Interviewer: What surface of the target does this binder cover?

Designer: A mostly helical face of an HTH gntR-type domain-containing protein, where small alanines lie among charged side chains. The structures and binding changes discussed here are computed, not measured.

Interviewer: The target sequence is: MSIDRTRAMWPQIATAITGRIKDGTYPPGSKIPSVVQLAAEFDVVNSTAQRAMEAVRAEGLTRSEAGMGTFVLTPEERDR

The starting nanobody is: QVQLVESGGGLVQPGGSLRLSCAASGFTDDLLAMGWYRQAPGKQRELVARFGILGTTNYADSVKGRFTISGDNAKNTVYLQMNSLKPEDTAVYYCNALLYDDSSSTSTADYWGQGTQVTVSS

Computed backbone of the complex, before any changes:
Amino acid sequence: MSIDRTRAMWPQIATAITGRIKDGTYPPGSKIPSVVQLAAEFDVVNSTAQRAMEAVRAEGLTRSEAGMGTFVLTPEERDR
Amino acid sequence: QVQLVESGGGLVQPGGSLRLSCAASGFTDDLLAMGWYRQAPGKQRELVARFGILGTTNYADSVKGRFTISGDNAKNTVYLQMNSLKPEDTAVYYCNALLYDDSSSTSTADYWGQGTQVTVSS
């Protein structure tokens, strides 16, 4: 998915990540790409990718594990 | 400064309904989520419902099917419709806003309202 660089970029990146979670590209329980990897993929600075990642976490779709990365929540983790 | 103003609490009979509102002000583009937490005497504060700015909702198991969170992004307001209320829903309900804050060591900051009392008496 390409992003529109004439508009705020972090919400478009967050929408792309949530879309990948919903369509199964990132399955429940899987590790998603790091901030650095996402920043490179979307050609943005790390802070923009970090903000997108925090928005996805705030949606209740992922959890961060220090030293291990960011993981898609399972249905059990979301429901409970 | 960020301000959260809750309204809509009160006393209601079991099986009744209440609608809570929370209006947020004092911030611009940093909002990530809004939600409701509750705290009964002697218990820890617990998540009730959360509304992410991208539209995802999340509910505690104990309120699923009875409570509905909704938001109005144009007004920076979140609502909690509480139906089929039970005595165990009695608590102070706190509005919460989660903001992105790149100056924070955790990259986010929580803001809280002063709370509104909900009492469900049998």

Numbering runs sequentially along each chain, with no antibody scheme. How do they meet?

Designer: The binder's CDR1 reaches target Arg51, Glu54, Ala55 and Ala58. CDR2 surrounds target Glu59 with hydrogen bonds, mostly from its backbone, and CDR3 lies against target Arg51, Glu54 and Ala58. Each mutant is compared with the parent, the best design so far.

Interviewer: Would D30E, L54I, T56L and L98H together mature affinity?

Designer: No, predicted affinity erodes sharply. No reliable complex emerges, so no one mutation can be blamed. In the parent, binder Asp30 pairs with target Arg51, binder Leu54 and Thr56 hold target Glu59, and binder Leu98 covers target Ala58.

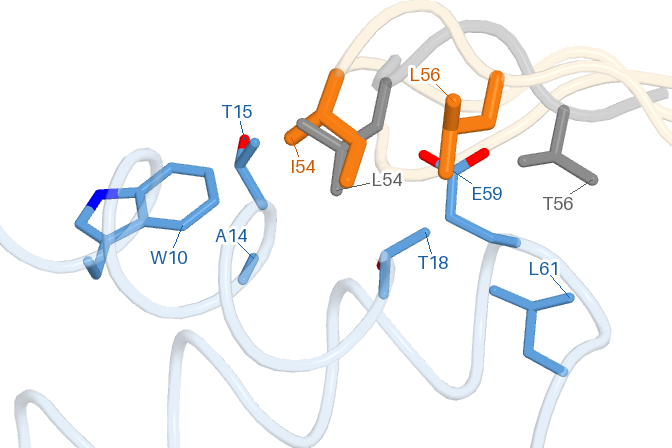
L54I and T56L near target Ala14, Thr18 and Glu59, with old side chains gray, new ones orange and target residues blue. The close-ups each come from a single predicted structure, whose polar contacts are dashed; the text counts only contacts that most of the models share.

Interviewer: With S107K, would the binder hold on more firmly?

Designer: Yes, more firmly, by prediction. This CDR3 serine rests on target Glu54, while lysine also reaches target Gln50. Its length and positive charge plausibly suit that acidic neighbourhood, though no salt bridge appears. This becomes the parent.

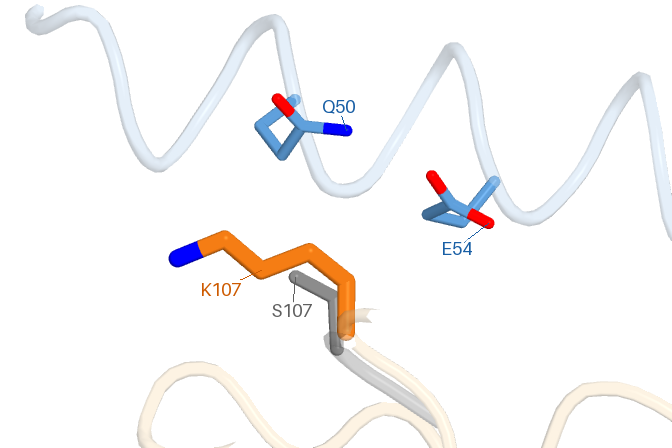
S107K with target Gln50 and Glu54.

Interviewer: What does D29G do to the strength of the complex?

Designer: Nothing notable is predicted, so the parent stays. CDR1 loses a backbone hydrogen bond to target Arg51, but binder Asp30 and Leu32 gain contact with target Trp10, perhaps compensating.

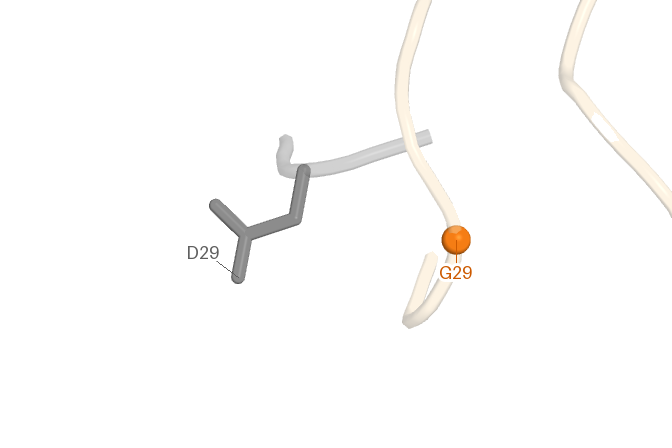
D29G, with the old binder overlaid on the new pose and no target residue near enough to draw.

Interviewer: Categorise D29P, R50K, D102A and T108R together: affinity-enhancing, reducing or neutral?

Designer: Affinity-reducing, in the model. Binder Pro29 keeps the bond to target Arg51, Lys50 bonds to the backbone of target Ala58, and Ala102 loses a marginal contact with target Ser47. Binder Arg108 trades target Glu54 for Arg57, so repulsion between like charges is one possible cause.

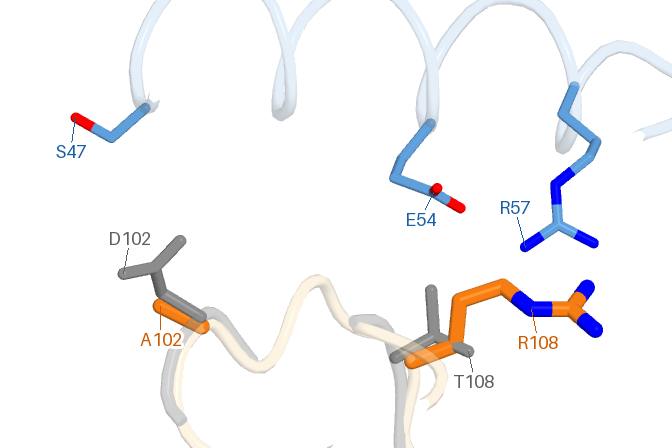
T108R and D102A with target Ser47, Glu54 and Arg57.

Interviewer: Would D29V hurt how the binder sticks?

Designer: Yes, it's predicted to hurt. Like glycine, valine loses the bond to target Arg51, but only binder Asp30 picks up target Trp10. The branched side chain may leave the loop less able to compensate.

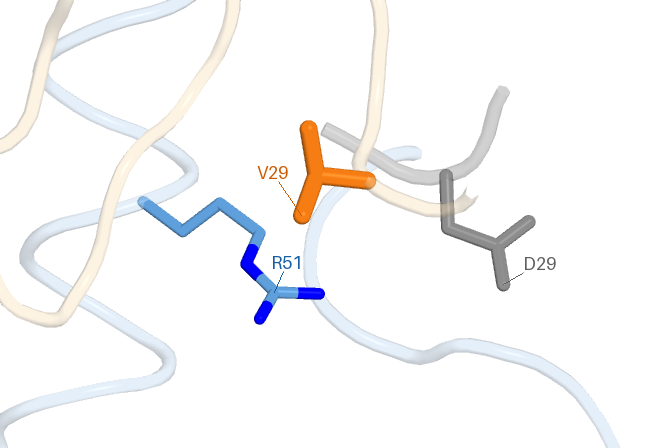
D29V with target Arg51.

Interviewer: Is T56F a stronger or weaker binder than the parent?

Designer: Stronger, as computed. In CDR2, threonine's side-chain hydrogen bond to target Glu59 goes, but the backbone bond survives, and the ring adds contact with target Thr18, Lys22 and Leu61. That wider coverage probably outweighs the loss. Phe56 is carried forward.

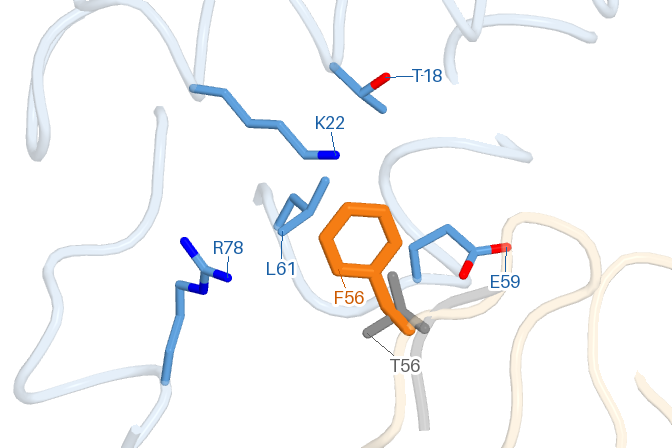
T56F with target Thr18, Lys22, Glu59 and Leu61.

Interviewer: Do F56N, S103D, T106Y and K107G together mature affinity?

Designer: No, modelled affinity erodes. Binder Asn56 hydrogen-bonds to target Lys22 and Glu59 but gives up the ring's broad packing, and Gly107 loses target Gln50 and only grazes Glu54. Either could matter. Binder positions 103 and 106 still make little or no contact.

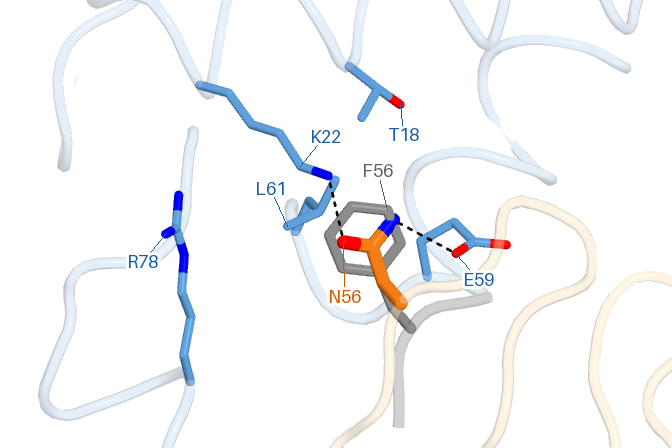
F56N with target Thr18, Lys22, Glu59 and Leu61.

Interviewer: Given L32I, G52Y, F56H and Y100R, would it grip more firmly?

Designer: No, far less firmly, the prediction says, and it finds no dependable pose. Binder Gly52 lies beside target Glu59, where tyrosine may not fit, but three well-packed binder residues change too.

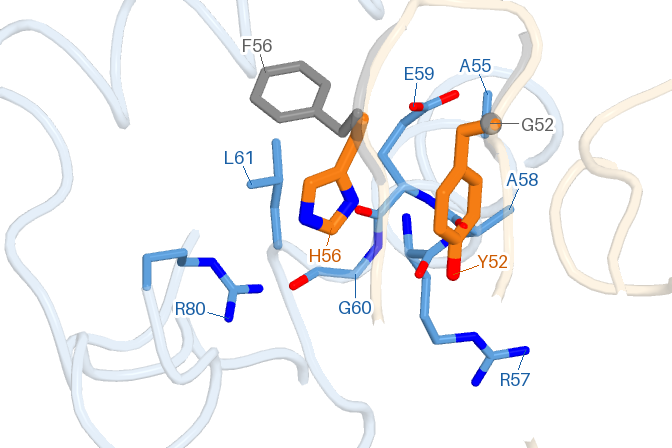
F56H and G52Y overlaid on the parent's pose, near target Ala58, Glu59 and Leu61.

Interviewer: How do L54R, N58W, D102H and K107T affect the complex?

Designer: They're expected to weaken it greatly, and its arrangement becomes uncertain. Binder Leu54 and Asn58 both engage target Glu59 in the parent, and Lys107 spans target Gln50 and Glu54, so both CDR2 and CDR3 footholds are altered.

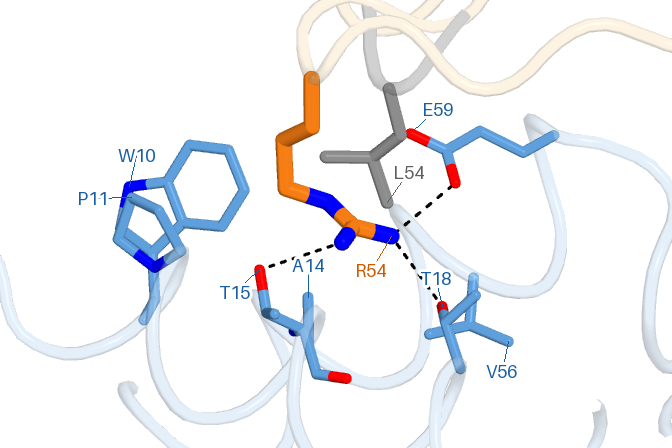
L54R with target Trp10, Ala14 and Glu59.

Interviewer: How would you categorise K107G alone?

Designer: As affinity-reducing, by prediction. The lysine's packing on target Gln50 and Glu54 mostly vanishes, and binder Tyr100 also leaves Gln50. A new backbone bond from binder Thr106 to target Arg57 apparently cannot make up for it. This mutation may account for some of the earlier combined loss.

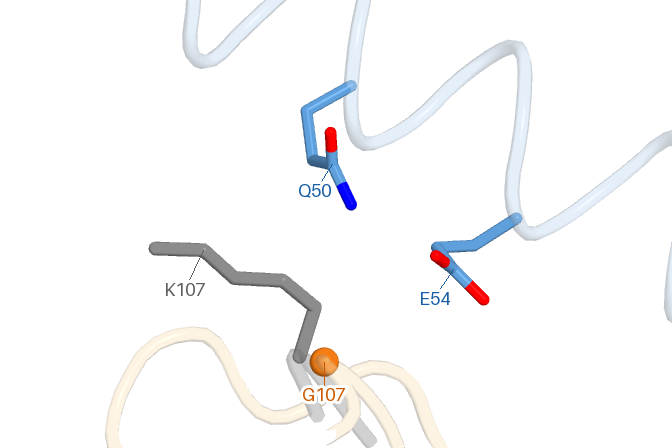
K107G with target Gln50 and Glu54.

Interviewer: Would L32K, A33M, I53Y and D102Y hurt binding?

Designer: Yes, they're predicted to hurt badly, leaving no trustworthy pose. Lysine puts a charge where binder Leu32 covers target Ala55 and Ala58, and tyrosine adds bulk where binder Ile53 meets target Trp10. Their effects can't be separated.

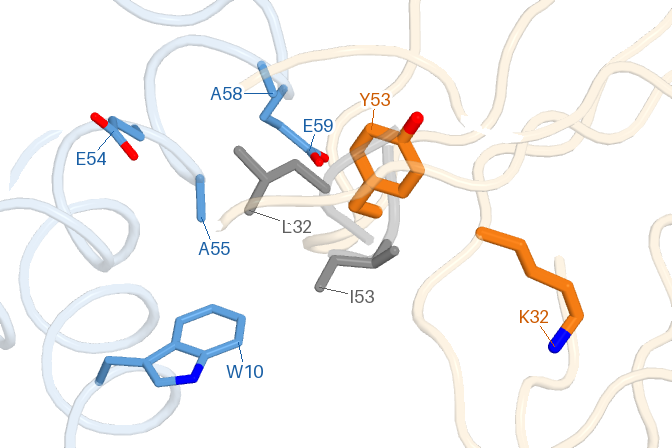
I53Y and L32K with target Trp10, Ala55, Ala58 and Glu59.

Interviewer: Is the mutant with D29Q, F56R, Y100E and T108W stronger or weaker?

Designer: Much weaker in the model, which cannot place it confidently. Two binder rings become charges: Phe56, which lay against target Lys22 and Leu61, and Tyr100, which covered target Gln50, Arg51 and Glu54. Those are suspects only.

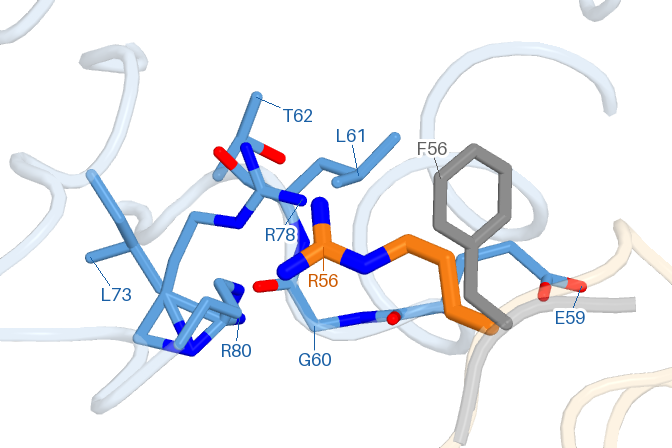
F56R overlaid on the parent's pose, near target Glu59, Leu61 and Arg78.

Interviewer: Would L32E count as affinity-maturing?

Designer: No, computed affinity falls steeply, with no convincing complex. This CDR1 leucine sits on target Glu54, Ala55 and Ala58. Glutamate would probably bury a charge against the alanines, beside another acid.

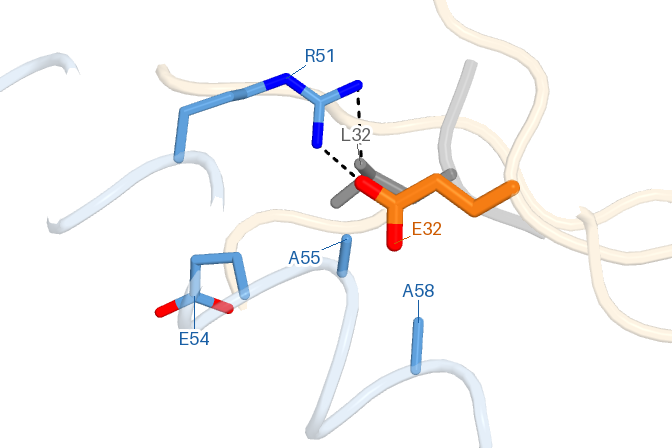
L32E with target Glu54, Ala55 and Ala58.

Interviewer: With G52A, L54F, F56Y and N58R, is the hold firmer?

Designer: No, it's predicted to be far looser. Binder Ala52 presses on target Glu59, and Phe54 spreads onto target Trp10, Pro11, Ala14 and Ala55. Binder Tyr56 loses target Thr18 and Lys22, while Arg58 bonds to the backbone of target Arg80 instead of Glu59. These contacts don't explain so large a drop.

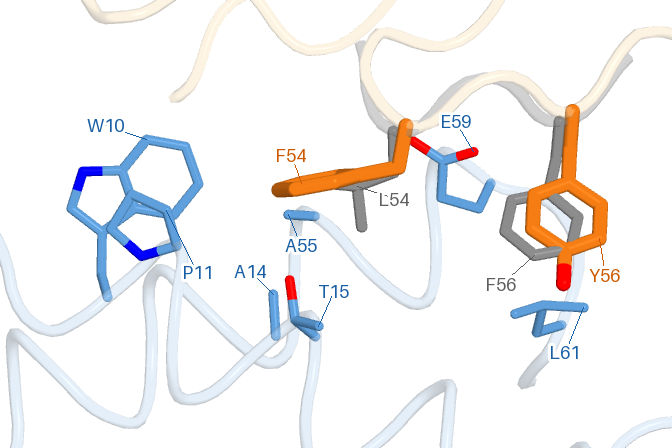
L54F and F56Y with target Trp10, Ala14, Glu59 and Leu61.

Interviewer: What does F56E do to the complex's strength?

Designer: Nothing notable, by prediction. Glutamate loses target Thr18 but keeps Glu59 and Leu61 and forms a salt bridge with target Lys22, which seems a fair exchange for the ring. The parent keeps Phe56.

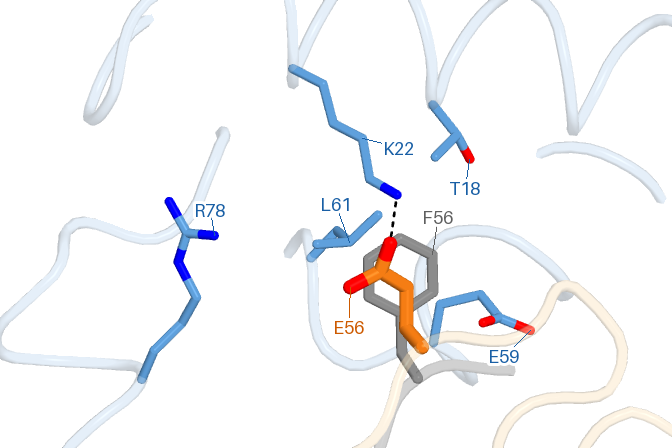
F56E with target Thr18, Lys22, Glu59 and Leu61.

Interviewer: Where do D30Q, F56N, N58K and T106Q fall: enhancing, reducing or neutral?

Designer: They're modelled as affinity-enhancing. Binder Gln30 gives up the salt bridge to target Arg51, but Asp29 takes it over, and binder Leu32 gains target Trp10. Binder Asn56 trades ring packing for another hydrogen bond to target Glu59. Binder Lys58 leaves Glu59 for the backbone of target Arg78 and Arg80, while Gln106 stays peripheral. F56N also featured in a weaker mutant, so credit belongs to the set. All four enter the parent.

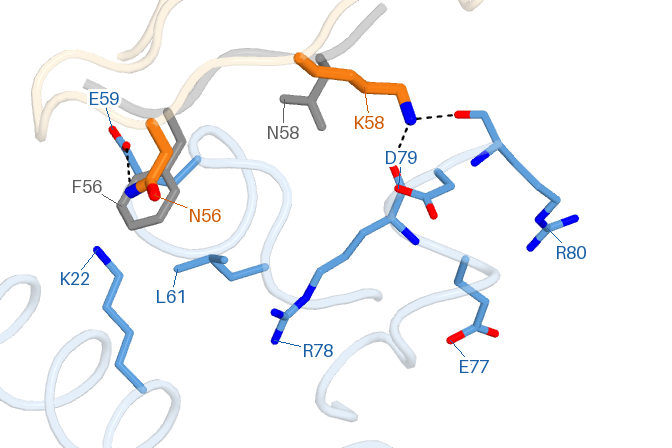
F56N and N58K with target Glu59, Arg78 and Arg80.

Interviewer: Would D29E, L32F, L54M and L98S hurt its grip?

Designer: Yes, severely, according to the prediction, and no pose is reliable. Binder Leu32, Leu54 and Leu98 cover target Ala55, Ala14 and Ala58 respectively. Reshaping them all may spoil a close fit, although the partner of target Arg51 changes too.

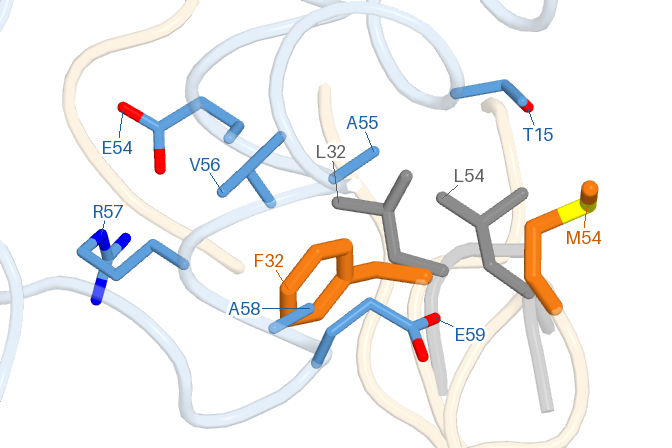
L54M and L32F overlaid on the parent's pose, near target Ala55, Ala58 and Glu59.

Interviewer: Is Y100E alone stronger or weaker than the parent?

Designer: Far weaker, as predicted, without a credible pose. The CDR3 ring lies across target Gln50, Arg51 and Glu54. Glutamate might pair with the arginine, but it removes that broad surface and brings negative charge near Glu54.

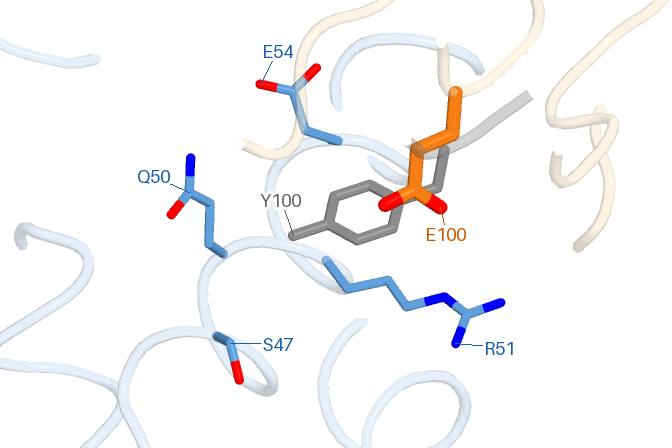
Y100E with target Gln50, Arg51 and Glu54.

Interviewer: Which design comes out best?

Designer: The one carrying D30Q, T56N, N58K, T106Q and S107K. It is predicted to bind far better than the start, with moderate confidence in its interface.

Its sequence is: QVQLVESGGGLVQPGGSLRLSCAASGFTDQLLAMGWYRQAPGKQRELVARFGILGNTKYADSVKGRFTISGDNAKNTVYLQMNSLKPEDTAVYYCNALLYDDSSSQKTADYWGQGTQVTVSS

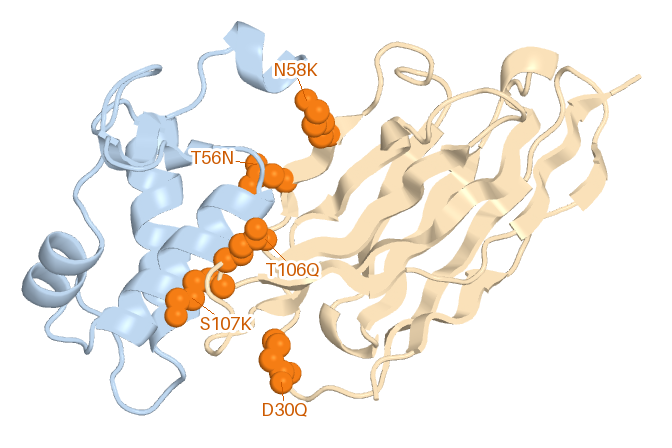
The final complex, target pale blue and binder pale orange, with side chains that differ from the start as orange spheres.

Interviewer: So what does this target want from a binder?

Designer: The predictions favor leucine at binder position 32 against target Glu54 and Ala55, tyrosine at 100 across target Gln50, Arg51 and Glu54, and lysine at 107 beside it. They favor keeping the backbone of binder residues 53 to 56 bonded to target Glu59. Binder position 56 is adaptable, accepting a ring, an acid that reaches target Lys22 or, in the right combination, asparagine. The best design also pairs binder Asp29 with target Arg51 and extends binder Lys58 to the target's C-terminal backbone.

They disfavor glutamate at binder positions 32 and 100, glycine at 107 and valine at 29. Replacing binder Leu54 or Leu98, or putting arginine near target Arg57, also looks risky, though that evidence comes only from combined mutations.